Biochemist: The target is the HTH-type transcriptional repressor NicS, with this sequence: MLLQPTGESQRERTPIAKRDPDASRKRILTAATTEFAAQGLDGARVDDIAARAGINKRMLYHYFGNKDDLFGAVIDEVYQKICSESAALDITSGSARDGLTKLINFVIDFYLNHPHAITLLNAENLHQARHLKRSRHISSIQSPFEKMLDDLLMRGVSEMEFRPGVNGPRLYISMVGLIYYYLSNSHSLSVFFNRNLFDLEEINAWRDHIHEMVERFVAA
The starting design is a 66-residue minibinder: MTAYEKAEAELNRLDDELDAVEARAQAENPDLKYDPDNGPVYTPEEKAEMKRIVQKYEDALAEIDQ

Computed backbone of the complex, before any changes:
């Protein structure tokens, strides 16, 4: 069981820093992410989320309404992080092959760097994605990622590096599937193959394997 | 008292105010089952009161987080 320190926090003063007007909302959202990832939607408790955030639970009801809508906000944030981090990705420098390498590493590194994303998306899919279906934010984070992928594939064809006819969404699902399954099932796979698939050496070998599979698939 | 200590005392007082509004809302609707997933049902007047308390709460938190 992961325990948070209780009681005191030692804070340095920040005399010139401007206050973040969303700080309380972000504290609740961060705490909720952890609790939902550990307990799922049904198992997480508002009292535990509020305690983790260090905030009166009535603030939670004020900002988010209820637990179900708070979970929806946590799911929205996962997709907003994908969107914002992919927007920072520079795949236009160099060849289309170089861009593909960066894209593959982005997909892998996103899930390595955001371990809660897998458990949260699993939990959302248990609920048939009903929070995403009603999300006011999902339509505004529509897939500039899909456009970026299609543009990369078309550039690779014109550069004689990629074969024509590769379906962007299917390629993306495949890349995510390779890292997602590895990470989400790493405990059971580690037992089955009698090795620790969380070891850095094993993760690096899997990264190389993903690159090889994707590169051979798109190759002209 | 330091600004930090005043803010901490204010948060404690505001916790009591939030609890009191919730208690009144619950007493006004005794037939409604309390559900911690959804919290209490507030009247429009109580929502306005909550909004004022929340603003003071944010101000006090901002002093502590400095």
């Amino acid at each position: 069981m992961l325990l948070q320190p209780t009681g005191e926090s030692q804070r340095e003063r920040t005399p010139i820093a401007k206050r973040d007007p969303d700080a309380s909302r972000k504290r609740i959202l961060t705490a909720a992410t952890t609790e939902f990832a550990a307990q799922g939607l049904d198992g997480a408790r508002v009292d535990d989320i509020a305690a983790r955030a260090g905030i009166n639970k009535r603030m939670l009801y004020h900002y988010f309404g209820n637990k179900d809508d708070l979970f929806g906000a946590v799911i929205d944030e996962v997709y907003q992080k994908i969107c914002s981090e992919s927007a920072a990705l520079d795949i236009t420098s160099g060849s289309a092959r170089d861009g593909l390498t960066k894209l593959i590493n982005f997909v892998i590194d996103f899930y390595l760097n955001h371990p809660h994303a897998i458990t949260l998306l699993n939990a959302e899919n248990l609920h048939q994605a009903r929070h995403l279906k009603r999300s006011r934010h999902i339509s505004s984070i529509q897939s500039p990622f899909e456009k970026m992928l299609d543009d990369l594939l078309m550039r690779g064809v014109s550069e004689m590096e990629f074969r024509p006819g590769v379906n962007g969404p299917r390629l993306y699902i495949s890349m995510v599937g390779l890292i997602y399954y590895y990470l989400s099932n790493s405990h059971s796979l580690s037992v089955f193959f009698n090795r620790n698939l969380f070891d850095l050496e094993e993760i690096n070998a899997w990264r190389d394997h993903i690159h090889e599979m994707v590169e051979r698939f798109v190759a002209a | 008292m330091t600004a930090y200590e005043k803010a901490e005392a204010e948060l404690n007082r505001l916790d009591d105010e939030l609890d009191a509004v919730e208690a009144r809302a619950q007493a006004e609707n005794p037939d409604l089952k309390y559900d911690p997933d959804n919290g209490p049902v507030y009247t429009p007047e109580e929502k306005a009161e909550m909004k004022r308390i929340v603003q003071k709460y944010e101000d006090a938190l901002a002093e502590i987080d400095q």
How does it sit?

Structural biologist: All structures and binding changes here are computed, and none is confirmed by measurement. The binder's first helix faces target Asn56 and Arg58, and its loop runs past target Tyr61 and Lys67. Its second helix lies on target Ile55, Met59 and His62, with polar contacts to target Ser24, Arg27 and Tyr63.

Biochemist: Binder Asp37, in the loop, holds target Lys67 through packing, a salt bridge and a backbone hydrogen bond. Does Asp37Phe sacrifice binding strength?

Structural biologist: Yes, predicted strength drops, and no reliable pose emerges. An aromatic ring cannot replace the charge pairing, which probably helps anchor the loop.

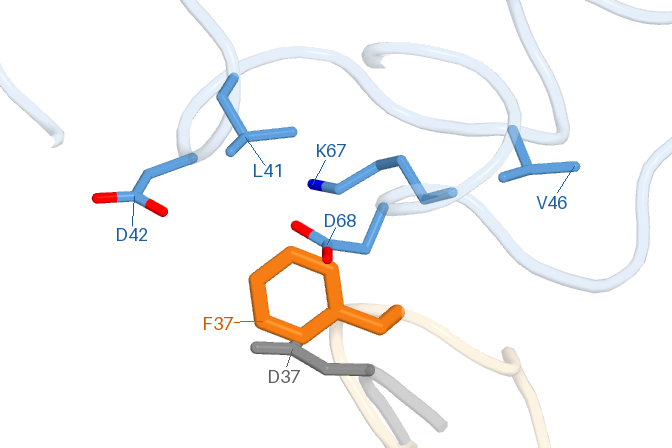
Asp37Phe near target Val46 and Lys67, with the old side chain gray, the new one orange and target residues blue. Dashes in these pictures mark polar contacts in a single prediction; the discussion ignores those that don't recur across predictions.

Biochemist: Binder Glu22, in the first helix, forms a salt bridge with target Arg58. Is Glu22Asp a stronger binder?

Structural biologist: Yes, it is predicted to be stronger and becomes the current lead. The bridge survives as the binder shifts, though binder Tyr57 loses its hydrogen bond to the target Asn56 backbone. The shorter acid may hold the arginine with less flexibility.

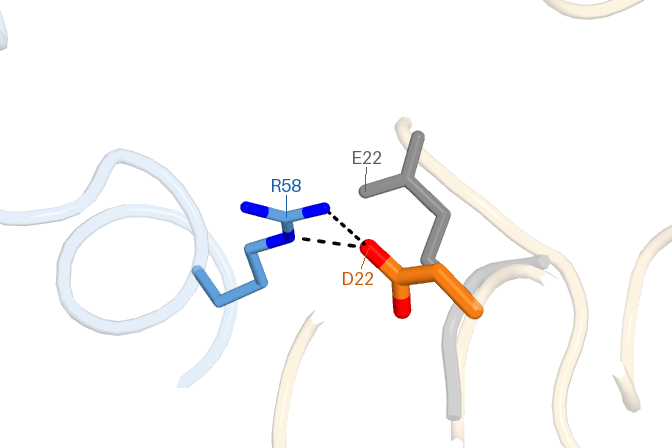
Glu22Asp beside target Arg58.

Biochemist: Binder Glu8 has no steady contact, Leu18 packs against target Asn56 and Arg58, and Gly39 grazes target Tyr61. Do Glu8Lys, Leu18Phe and Gly39Pro make a better or worse binder?

Structural biologist: A better one in the model, and all three are carried forward. Lys8 makes no steady contact, Phe18 keeps the leucine's partners, and Pro39 rests against target Tyr61 and Asn66. The pose shifts, restoring binder Tyr57's hydrogen bond, while binder Tyr34 and Pro40 leave target Tyr61. A broader ring and a stiffer loop could both help, but the credit cannot be divided.

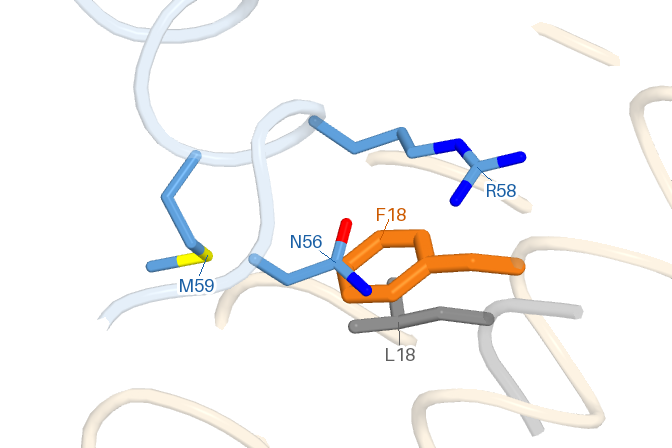
Leu18Phe with target Asn56, Arg58 and Met59.

Biochemist: Binder Asp15, in the first helix, hydrogen-bonds to target Asn56. Is Asp15Asn an improvement?

Structural biologist: No, a large predicted regression. The asparagine only brushes target Asn56 and Met59, and the shifted binder loses contacts with target Ser24, Ile55 and Arg58. Despite their similar shapes, the carboxylate seems a better hydrogen-bond acceptor here than the amide.

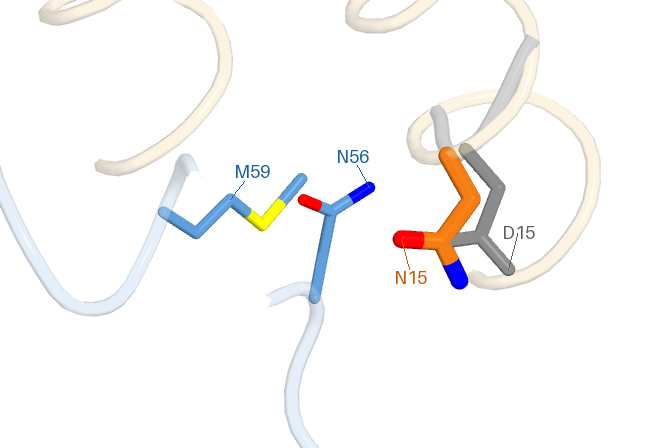
Asp15Asn near target Asn56 and Met59, with the old binder laid onto the new pose.

Biochemist: Binder Tyr34 has no steady contact. In the second helix, Glu58 hydrogen-bonds to target Ser24 and Tyr63 and lies against target Arg19 and Met59, while binder Asp59 pairs with that arginine. With Tyr34Ile, Glu58Leu and Asp59Ser, is the complex more or less stable?

Structural biologist: Much less stable by prediction, with no dependable pose. Removing two acids from this polar patch is a plausible cause, though no mutation is isolated.

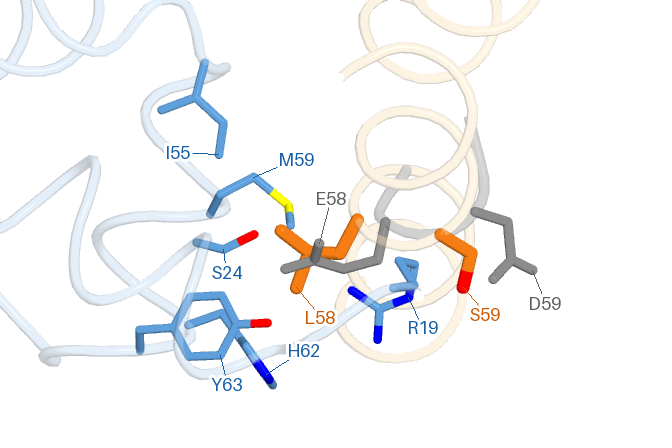
Glu58Leu and Asp59Ser near target Arg19, Ser24 and Tyr63, with the variant laid onto the earlier pose.

Biochemist: Binder Pro39 contacts target Tyr61 and Asn66, Gln55 grazes target Arg19, and the terminal Gln66 grazes target Pro15. Where does a design with Pro39Ala, Gln55Asp and Gln66Trp stand?

Structural biologist: Level with the current lead in predicted binding, so it is not kept. Ala39 retains only target Tyr61, Asp55 forms a salt bridge with target Arg19, and Trp66 lies against target Ser24 and Arg27. Binder Asp65 loses its bridge to Arg27, so gains and losses may cancel.

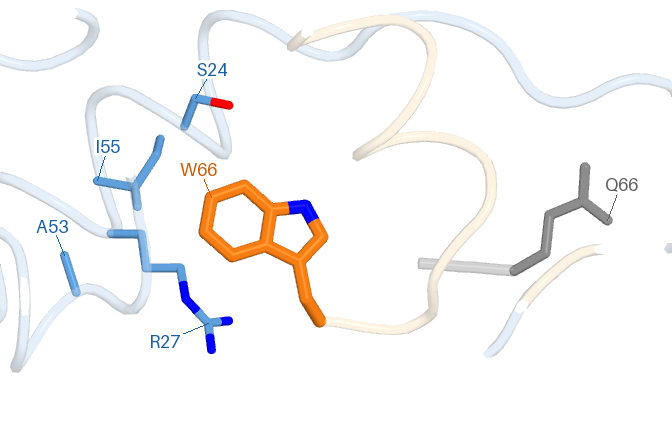
Gln66Trp near target Ser24 and Arg27, with the old binder laid onto the new pose.

Biochemist: Binder Asp37 holds target Lys67, Pro39 meets target Tyr61 and Asn66, and Val54 sits on target Met59 and His62. Do Asp37Gln, Pro39Leu and Val54Tyr sacrifice strength?

Structural biologist: Yes, a great deal in the model. The pose shifts, Gln37 trades target Lys67 for Arg45, Val46 and Tyr61, and both Leu39 and Tyr54 reach target Arg58. Losing the charge at 37 may again matter, but the added bulk could also be responsible.

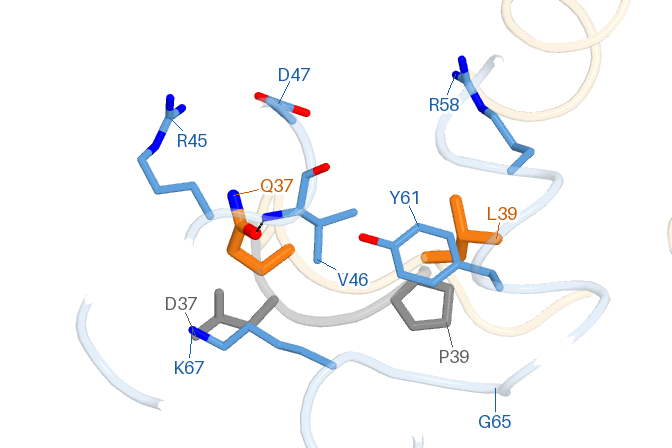
Asp37Gln and Pro39Leu near target Arg45, Val46, Arg58, Tyr61 and Lys67.

Biochemist: Binder Lys51, in the second helix, has no steady target contact. Is Lys51Ala stronger than the current lead?

Structural biologist: No, it is predicted to be far weaker. The alanine skims target His62, and the binder shifts, with Phe18 moving from target Asn56 to Met59 and binder Tyr57 leaving target Ile55. The contacts do not explain why this lysine matters.

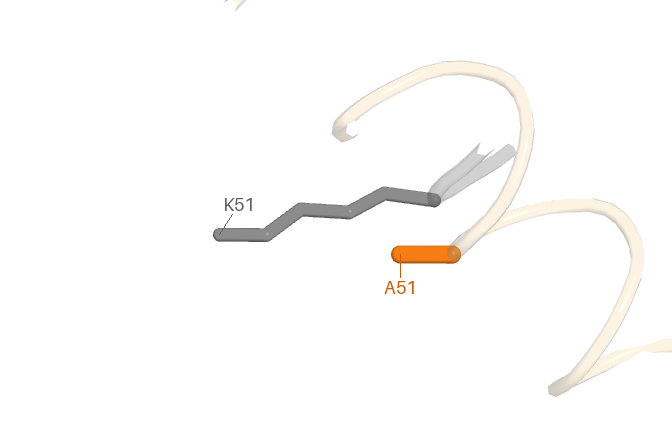
Lys51Ala, with no target residue close enough to draw.

Biochemist: Binder Gln55 only grazes target Arg19. Does Gln55Asp alone make a better or worse binder?

Structural biologist: A much worse one computationally, without a trustworthy pose. The same mutation is tolerated alongside Pro39Ala and Gln66Trp, so its effect apparently depends on context. A nearby arginine does not guarantee that an acid helps.

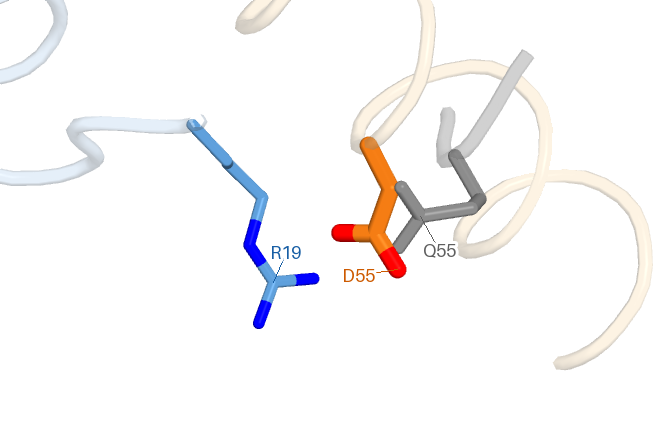
Gln55Asp near target Arg19.

Biochemist: Binder Glu58 hydrogen-bonds to target Ser24 and Tyr63 and rests on target Met59. Does Glu58Met improve binding?

Structural biologist: No, predicted binding falls steeply, and the placement becomes uncertain. Methionine offers similar length but no carboxylate, suggesting that the two target hydroxyls need a good acceptor.

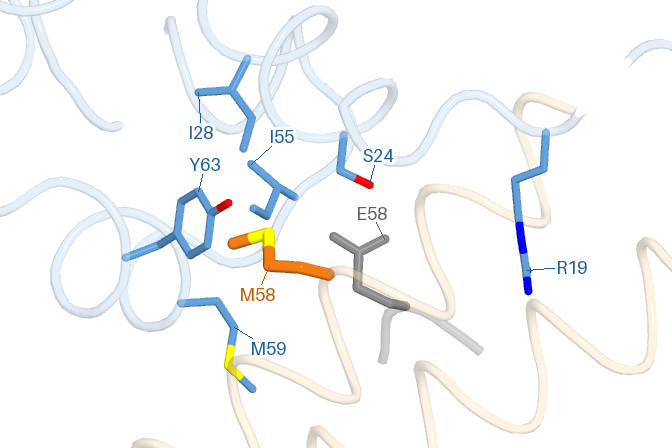
Glu58Met near target Arg19, Ser24, Met59 and Tyr63.

Biochemist: Binder Asp19, in the first helix, forms a salt bridge with target Arg58. Would Asp19Asn make the complex more or less stable?

Structural biologist: Far less stable, according to the model, which settles on no convincing pose. Asparagine keeps the size and removes the charge, so binder Asp22 alone seems insufficient for this arginine.

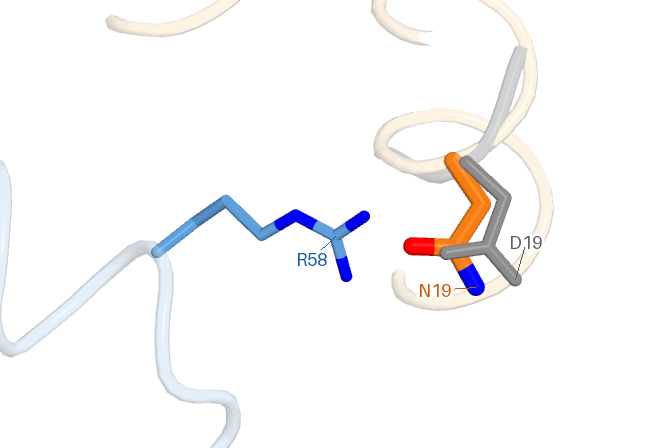
Asp19Asn near target Arg58, with the variant laid onto the earlier pose.

Biochemist: Binder Pro36 lightly touches target Val46 and Tyr61, Gln55 grazes target Arg19, and Glu58 bonds to target Ser24 and Tyr63. Where do Pro36Leu, Gln55Glu and Glu58Asp leave the design?

Structural biologist: Well behind the current lead in predicted binding, with no reliable placement. Aspartate may be too short to reach the hydroxyls, but either accompanying mutation could be the cause.

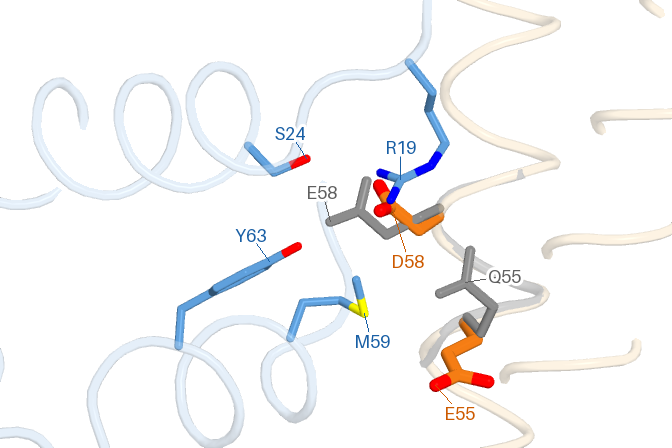
Glu58Asp and Gln55Glu near target Arg19, Ser24 and Tyr63, with the variant laid onto the earlier pose.

Biochemist: Given binder Pro36's light contact with target Val46 and Tyr61, does Pro36Tyr sacrifice strength?

Structural biologist: Yes, the computed loss is large, and no pose is well supported. Proline may shape the loop ahead of binder Asp37, or the larger side chain may not fit. Either reading also suits the design containing Pro36Leu.

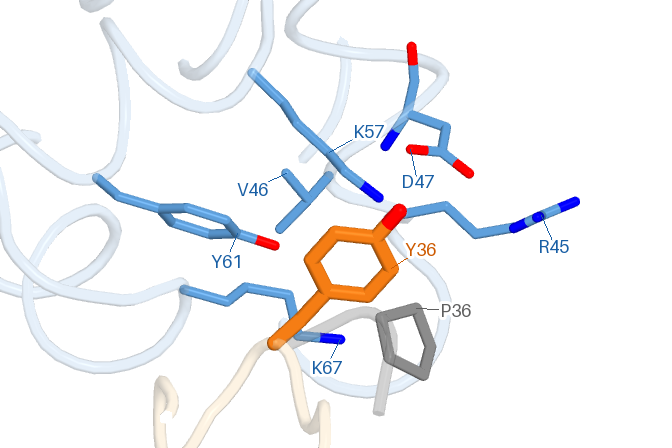
Pro36Tyr near target Val46, Tyr61 and Lys67, with the variant laid onto the earlier pose.

Biochemist: Binder Leu32, in the loop, has no steady target contact. Is Leu32Val a stronger binder?

Structural biologist: Yes, it is expected to be stronger and becomes the current lead. Valine makes no steady contact either, but binder Asp37 gains packing and a hydrogen bond to the backbone of target Val46. Binder Glu58's packing and Asp59's salt bridge with target Arg19 are lost. The benefit is probably indirect, through how the loop settles.

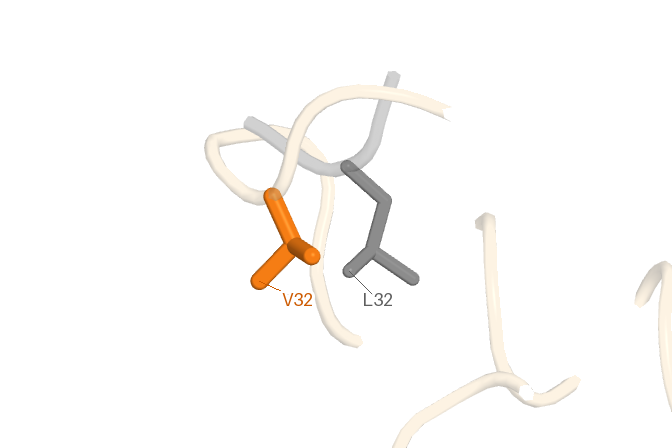
Leu32Val, with no target residue close enough to draw.

Biochemist: Binder Pro39 rests against target Tyr61 and Asn66. Does Pro39Phe make a better or worse binder?

Structural biologist: Neither; predicted binding stays comparable, and proline remains. The ring meets target Lys57, Leu60 and Tyr61, but the loop loses hydrogen bonds to target Tyr61, Asn66 and Lys67. The extra packing seems only to offset them.

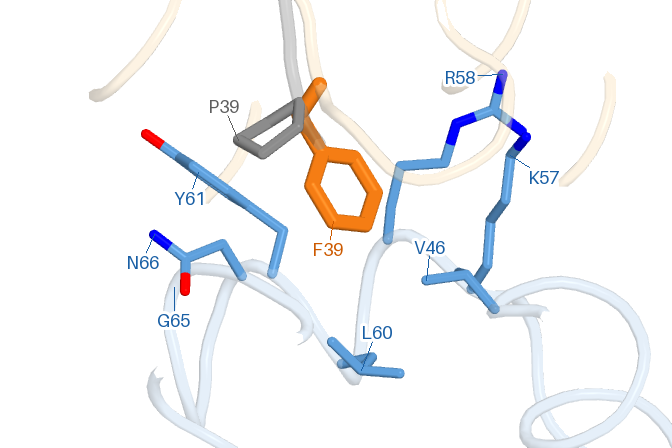
Pro39Phe near target Lys57, Leu60, Tyr61 and Asn66.

Biochemist: Binder Asp15 hydrogen-bonds to target Asn56. Is Asp15Pro an improvement?

Structural biologist: No, a large predicted regression, with no credible pose. Like asparagine, proline lacks the carboxylate, and it may also distort the helix.

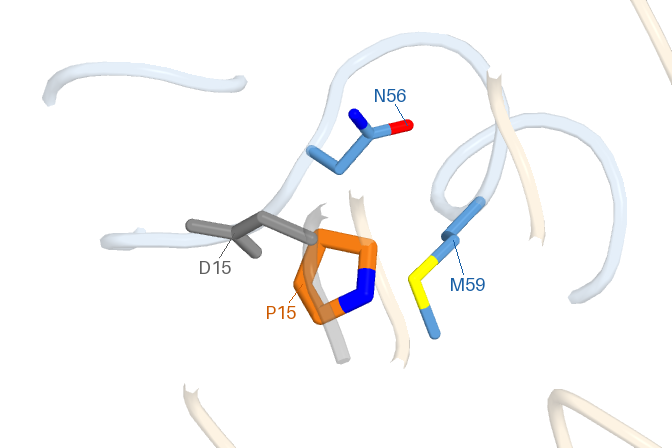
Asp15Pro near target Asn56 and Met59.

Biochemist: Which design is best overall?

Structural biologist: The one combining Glu8Lys, Leu18Phe, Glu22Asp, Leu32Val and Gly39Pro. It has a confidently modelled interface and is predicted to bind far better than the start: MTAYEKAKAELNRLDDEFDAVDARAQAENPDVKYDPDNPPVYTPEEKAEMKRIVQKYEDALAEIDQ

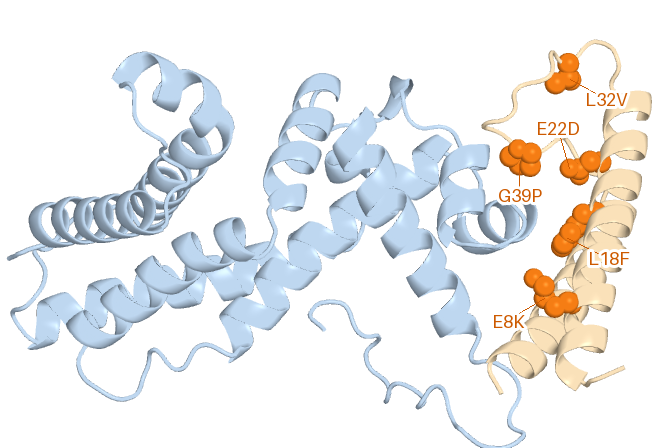
The final complex, with the target pale blue, the binder pale orange and side chains that differ from the start as orange spheres.

Biochemist: What does this target want from a binder?

Structural biologist: The predictions favor precisely placed acids around a packed center. Binder Asp15 bonds to target Asn56, and binder Asp19 and Asp22 pair with target Arg58. Binder Asp37 engages target Arg45, Val46 and Lys67, while binder Glu58 reaches target Arg19, Ser24 and Tyr63. Between them, binder Phe18, Val54, Tyr57 and Leu61 supply hydrophobic surface over target Ile55, Met59 and His62. In the binder's loop, the models favor proline at 36, valine at 32, and either proline or phenylalanine at 39 against target Tyr61.

They disfavor neutralizing binder positions 15, 19, 37 or 58, even with a similar shape, as well as adding bulk at 36 or introducing Asp55 alone. Residues without steady contacts also deserve care, since trimming binder Lys51 to alanine sharply weakens predicted binding.